User: The target is a blue (type 1) copper domain-containing protein from Pseudomonadota, and the site is a patch of its loops.

Target sequence: MKNLGKGWLLAAWLAASAMASAGTQTVEISKFAFTPKEVTVAPGTKVAWVNHDEIPHTVSTRDKAFTSKALDTDDRYEHVFDKEGDYAYFCAVHPYMTGVVHVRKP

Starting 69-residue minibinder: DREDDKKLIFNEFKEREKDYKKKVDDIIKNADEDEKEKKLEEAKEDFKEAMKILQEMFLKKFMPDYYNQ

In silico complex, binder last:
């Protein structure tokens, strides 16, 4: 019973994408939301935020561990996460827009 | 469309002011007395930052000669 062909390759593809490798993970900013709202990444991962809304947004933290400038439409902000932890952030213009980066060793 | 963009930005100014007033009300009614002053100051600073960002966007989009001086 060795039906590991195409089904296994698709699962491996999805798993690799879902694990957000140590390369670059993208978070989309659109319709006044961060998508995905929560991501889990390995230490050393770069996370990139891209704003698709006509209104500016930010990626801000209360403790200023990282904070972007205002991101106009199509602007990009990047931050490299080296240390394990949970990093809550929000938009300074729209504080109800929230997200979390979870940094966990594989 | 520029007119739609102006409406979006004006709506954002109004919504930020409305949210600020609601936040202040909530703090006054519900916050512990020993945290109240700090929470009010944080809300005020958050509001000022939001307004600054929106004002800068408005200048960039609709008054670029002033913004680029």
């Amino acid at each position: 019973m060795k039906n590991l062909g195409k089904g296994w390759l698709l699962a491996a593809w999805l798993a690799a994408s879902a694990m957000a490798s140590a390369g670059t993970q993208t978070v989309e900013i659109s319709k006044f939301a961060f998508t995905p709202k929560e991501v889990t990444v390995a230490p050393g991962t770069k996370v990139a935020w891209v704003n698709h809304d006509e209104i500016p947004h930010t990626v801000s933290t209360r403790d200023k561990a990282f904070t972007s400038k205002a991101l106009d439409t199509d602007d990009r902000y990047e931050h490299v996460f080296d240390k394990e932890g949970d990093y809550a952030y929000f938009c300074a213009v729209h504080p109800y827009m929230t997200g979390v980066v979870h940094v966990r060793k594989p | 469309d520029r007119e739609d963009d102006k409406k979006l930005i004006f709506n954002e100014f109004k919504e930020r002011e409305k949210d600020y007033k609601k936040k202040v009300d909530d703090i006054i009614k519900n916050a512990d007395e020993d945290e109240k002053e700090k929470k009010l100051e944080e809300a005020k600073e958050d509001f000022k930052e939001a307004m600054k960002i929106l004002q800068e966007m408005f200048l960039k989009k609709f008054m670029p000669d002033y913004y680029n001086q």

What does the site offer?

Advisor: Nonpolar target residues, including Ile55, Pro56 and Val93, alongside His94 and the charged Glu54, Arg62 and Asp72. Two binder helices face them. Every structure and outcome here is predicted, with no measurements behind it.

User: Binder Ala50, in helix 2, rests against target Val93. What does A50T do to affinity?

Advisor: It sharply lowers predicted affinity, leaving no reliable pose. Threonine's branched, polar side chain may not fit there.

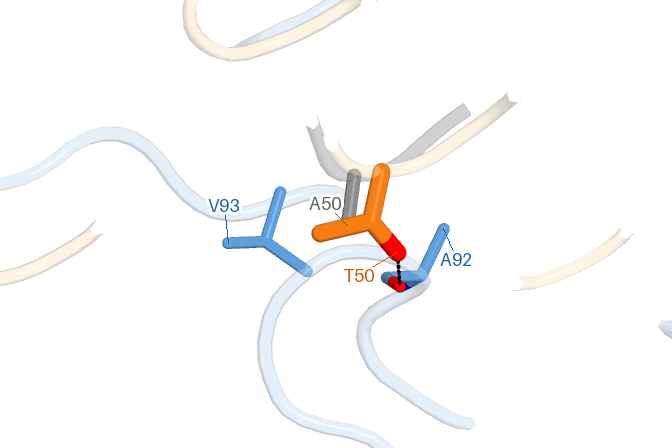
A50T near target Ala92 and Val93, with the old side chain gray, the new one orange and target residues blue. Here and below, any dashes link polar atoms that lie close in one sampled model; some don't hold up in repeat predictions, and the text doesn't count them.

User: Binder Asp46, in helix 2, forms a salt bridge with target Arg62. What happens in the D46E variant?

Advisor: Predicted binding drops steeply, and the binder's placement becomes uncertain. The charge is unchanged, so the extra length may be responsible.

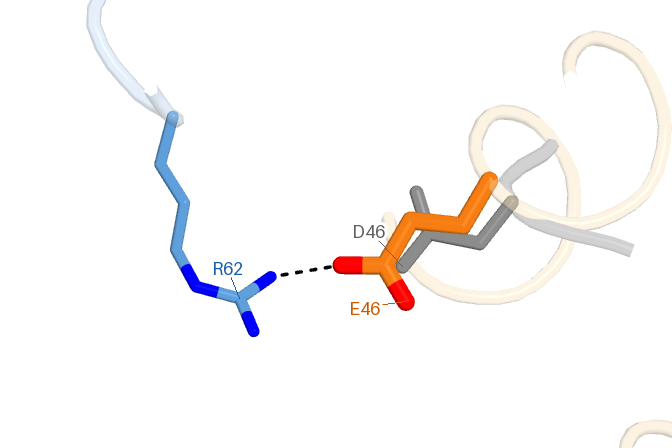
D46E beside target Arg62.

User: Binder Met57, in helix 2, touches target Pro56. Does M57L weaken binding, as my colleague thinks?

Advisor: No, predicted binding is comparable. Leucine keeps that contact, and either nonpolar side chain seems adequate.

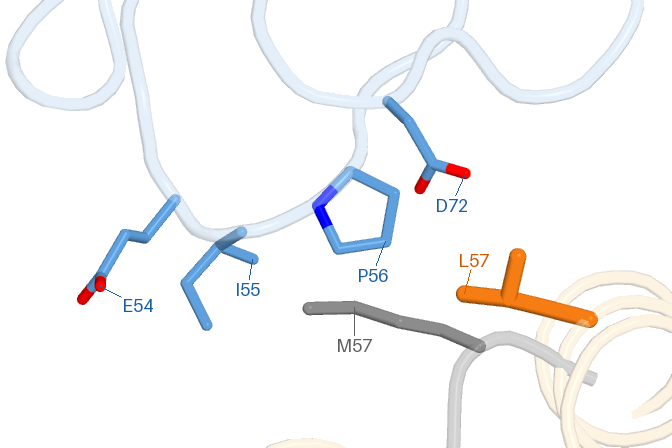
M57L with target Glu54, Ile55, Pro56 and Asp72.

User: Binder Glu12, in helix 1, contacts target Ile55 and His94, hydrogen-bonding to the latter. Before I order E12N, does it hurt?

Advisor: No, it is predicted to be essentially neutral. Asparagine retains the Ile55 contact and the hydrogen bond, which may suffice despite less packing against His94. Binder Glu49 and Leu54 also pick up target Ala92 and Ile55, respectively.

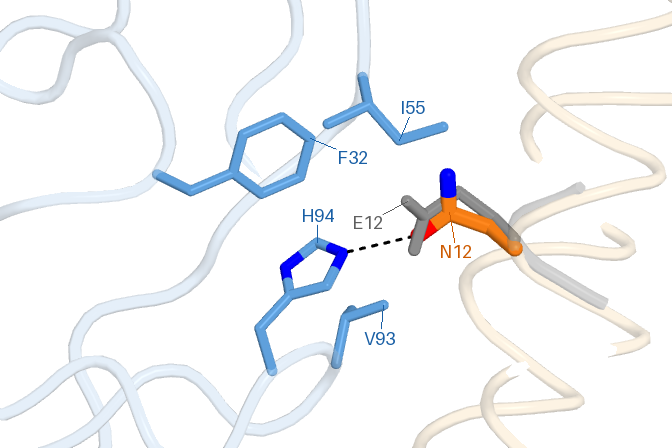
E12N among target Phe32, Ile55, Val93 and His94.

User: Binder Lys60, in helix 2, pairs with target Asp72. Is binding impaired by K60H?

Advisor: No, predicted binding is preserved. Histidine makes no lasting target contact, suggesting that this salt bridge contributes little. The starting design remains the incumbent.

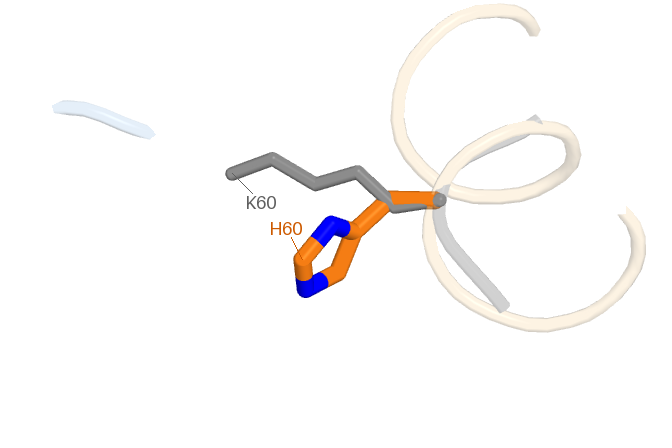
K60H, with the old binder laid onto the new pose and no target residue close enough to draw.

User: Binder Asp4, in helix 1, has no consistent target contact. What does D4R do to affinity?

Advisor: It raises predicted affinity, and this variant becomes the incumbent. Arginine forms a salt bridge with target Glu54, so a long, positive side chain appears to suit this acidic spot.

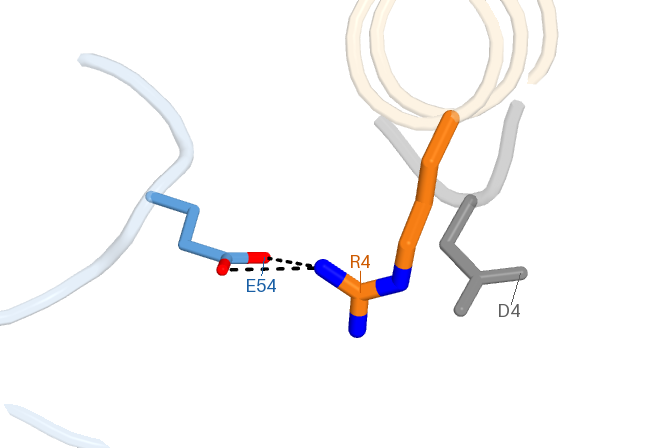
D4R beside target Glu54.

User: In this incumbent, binder Met57 touches target Pro56, Ala70 and Asp72. What happens with M57L now?

Advisor: Binding is expected to stay put, so methionine stays. Leucine reaches only Pro56. Binder Leu8 gains contact with target Ile55 while binder Glu12 loses its packing against target His94, changes that may be minor or offsetting.

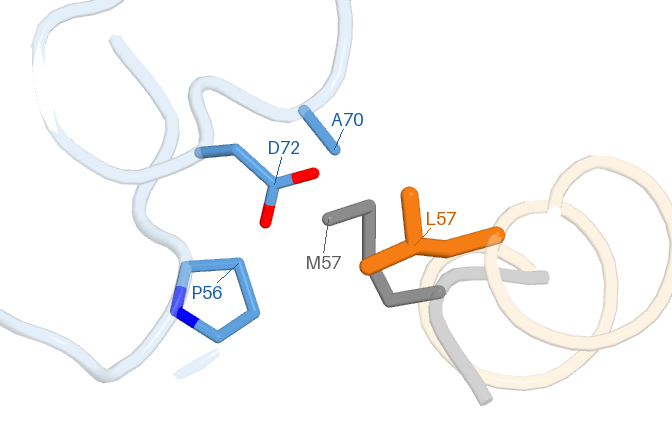
M57L with target Pro56, Ala70 and Asp72.

User: Binder Ile9, in helix 1, only grazes target Ile55. My colleague expects I9Y to bind more poorly. Do you?

Advisor: No, it is predicted to bind much more strongly, and I9Y joins D4R in the incumbent. Tyrosine lies against target Ile55 and Pro56, its ring probably covering nonpolar surface that isoleucine cannot reach.

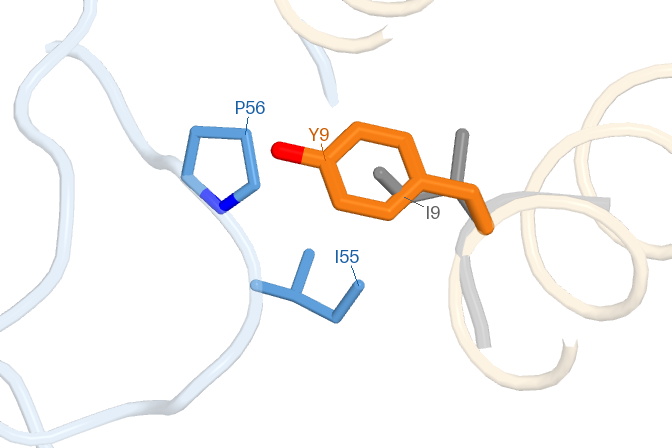
I9Y beside target Ile55 and Pro56.

User: Binder Glu12 still contacts target Ile55 and hydrogen-bonds to His94. Before E12T goes on the order sheet, does it hurt binding?

Advisor: Yes, predicted binding suffers. Threonine touches both residues but loses the hydrogen bond, perhaps for lack of reach. Asparagine's earlier retention of that bond fits this reading. Binder Arg16 gains contacts with target Ala92 and Pro95, but binder Ala50 loses target Val93.

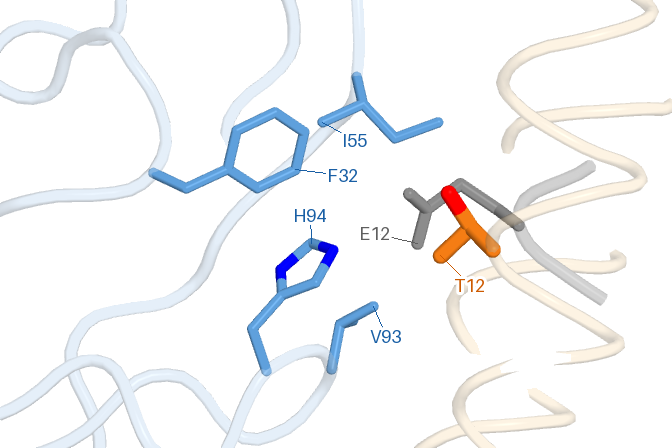
E12T among target Phe32, Ile55, Val93 and His94.

User: Binder Asp5, in helix 1, sits near the similarly negative target Glu54. Is binding impaired by D5K?

Advisor: Not at all; predicted binding is enhanced, and the swap is carried forward. Lysine only brushes Glu54, so relief of charge repulsion is the likely reason. Binder Leu54 also gains target Pro56, while binder Glu12 loses its packing against target His94.

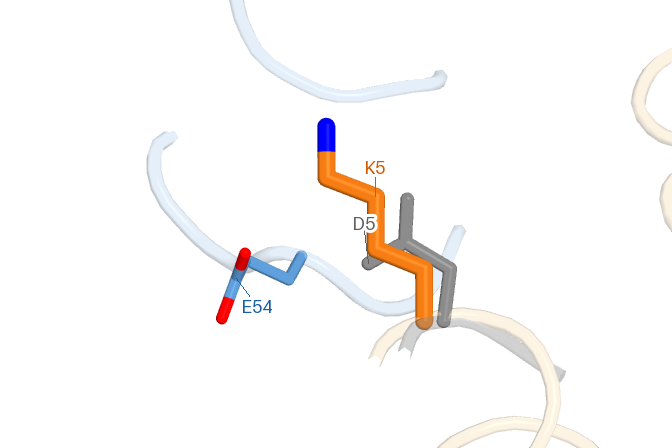
D5K near target Glu54.

User: Binder Leu54, in helix 2, sits against target Pro56 and Val93. What does L54W do to affinity?

Advisor: It greatly lowers predicted affinity. Tryptophan keeps both contacts and adds target Ile55, and binder Arg16 gains a hydrogen bond to target His94. Those contacts do not explain the loss, though the bulky ring may crowd the interface.

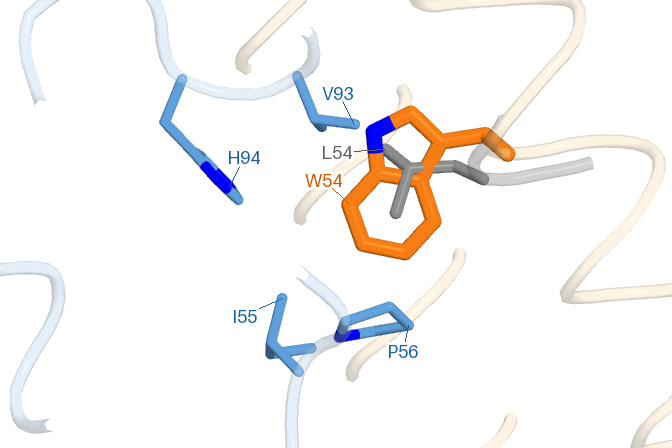
L54W with target Ile55, Pro56, Val93 and His94.

User: Binder Ile53, in helix 2, meets target Ala92 and Val93. What happens in the I53K variant?

Advisor: Computed binding falls a long way, with no dependable pose. Lysine probably pays heavily for bringing a charge into a nonpolar contact.

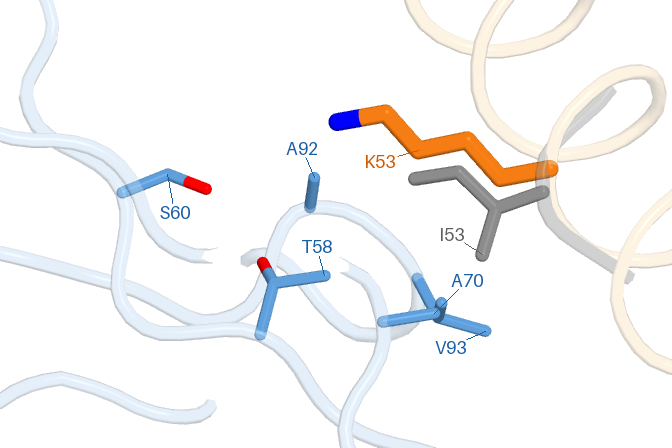
I53K laid onto the earlier design's pose, with target Thr58, Ser60, Ala70, Ala92 and Val93.

User: Binder Asp46 bridges to target Arg62 and now touches Pro95 too. Is D46S weaker, as my colleague suspects?

Advisor: No, modelled binding is similar, and the incumbent stands. Serine loses the bridge and only skims target Ala92 and Pro95. The bridge thus looks dispensable here, hinting that the earlier trouble with glutamate comes from its size.

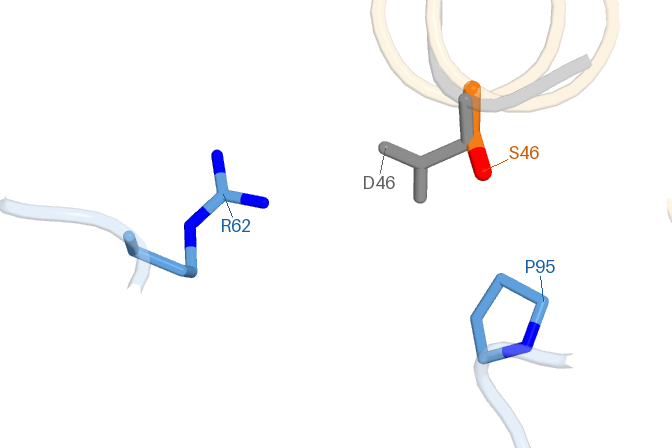
D46S near target Arg62 and Pro95.

User: Binder Ala50 still rests on target Val93. If I order A50V, does binding suffer?

Advisor: Yes, it is predicted to weaken. Valine keeps that contact and binder Arg16 gains a hydrogen bond to target His94, but binder Asp46 loses its bridge to target Arg62. Taken with A50T, this suggests too little room for a branched side chain, polar or not.

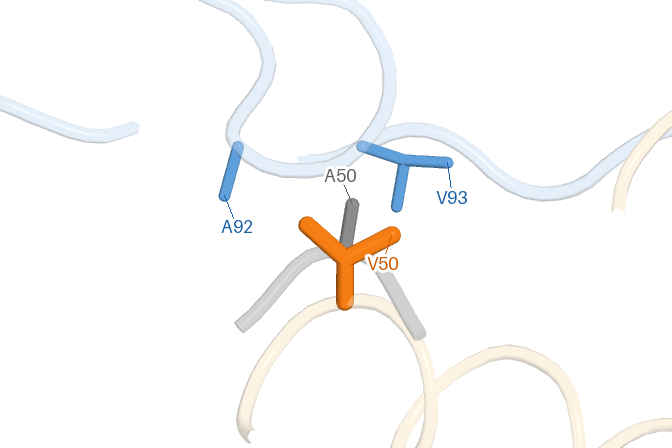
A50V beside target Ala92 and Val93.

User: Binder Glu12 now touches target Phe32 and Ile55 and hydrogen-bonds to His94. Is binding impaired by E12F?

Advisor: Yes, severely, in the prediction. Phenylalanine lies against target Glu54 and Ile55 and cannot make the hydrogen bond. Binder Tyr9 loses Ile55, and binder Arg16 trades its packing against target Val93 and His94 for a hydrogen bond to the Val93 backbone. The missing His94 bond and disturbed neighbours probably both matter.

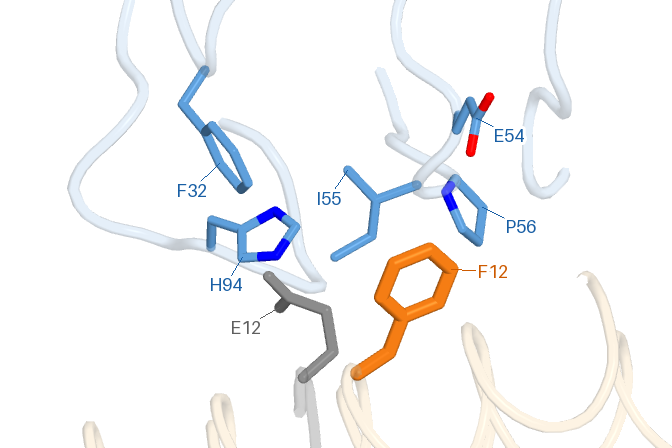
E12F among target Phe32, Glu54, Ile55, Pro56 and His94.

User: Binder Arg16, in helix 1, leans on target Val93 and His94. What does R16L do to affinity?

Advisor: Nothing meaningful; predicted affinity holds steady, and arginine stays. Leucine touches only Val93, which binder Leu54 no longer contacts. A positive charge seems unnecessary at position 16.

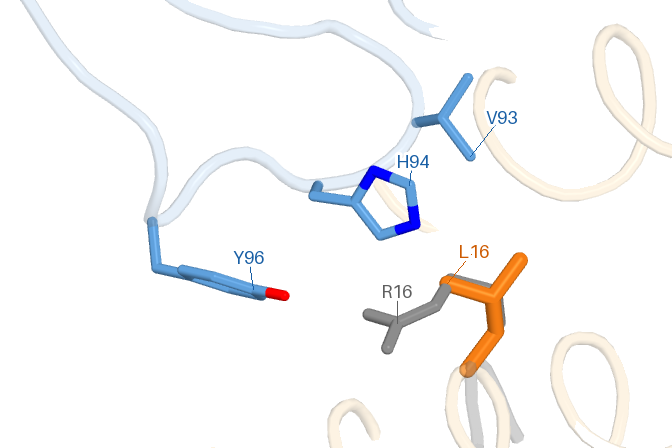
R16L with target Val93, His94 and Tyr96.

User: Which design ranks best overall?

Advisor: The variant carrying D4R, D5K and I9Y. It is predicted to bind far better than the start, with a confidently modelled interface.

Final sequence: DRERKKKLYFNEFKEREKDYKKKVDDIIKNADEDEKEKKLEEAKEDFKEAMKILQEMFLKKFMPDYYNQ

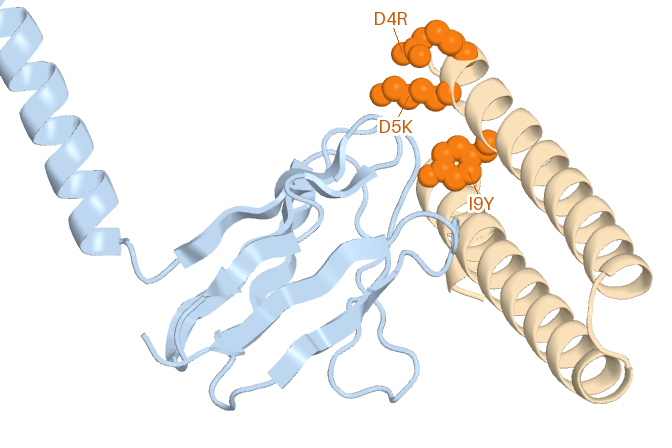
The whole final complex, with the target pale blue, the binder pale orange and the D4R, D5K and I9Y side chains as orange spheres.

User: What does this target want from a binder?

Advisor: On helix 1, the predictions favor positive side chains over acidic ones at positions 4 and 5, near target Glu54, and tyrosine at 9, against target Ile55 and Pro56. At 12 they favor a hydrogen-bond partner for target His94, such as glutamate or asparagine, over threonine or phenylalanine.

On helix 2, they favor closely fitting nonpolar residues around target Val93: alanine at 50, isoleucine at 53 and leucine at 54. The binder tolerates leucine at 16 or 57, serine at 46 and histidine at 60. The predictions argue against glutamate at 46, branching at 50, lysine at 53 and a bulky ring at 54.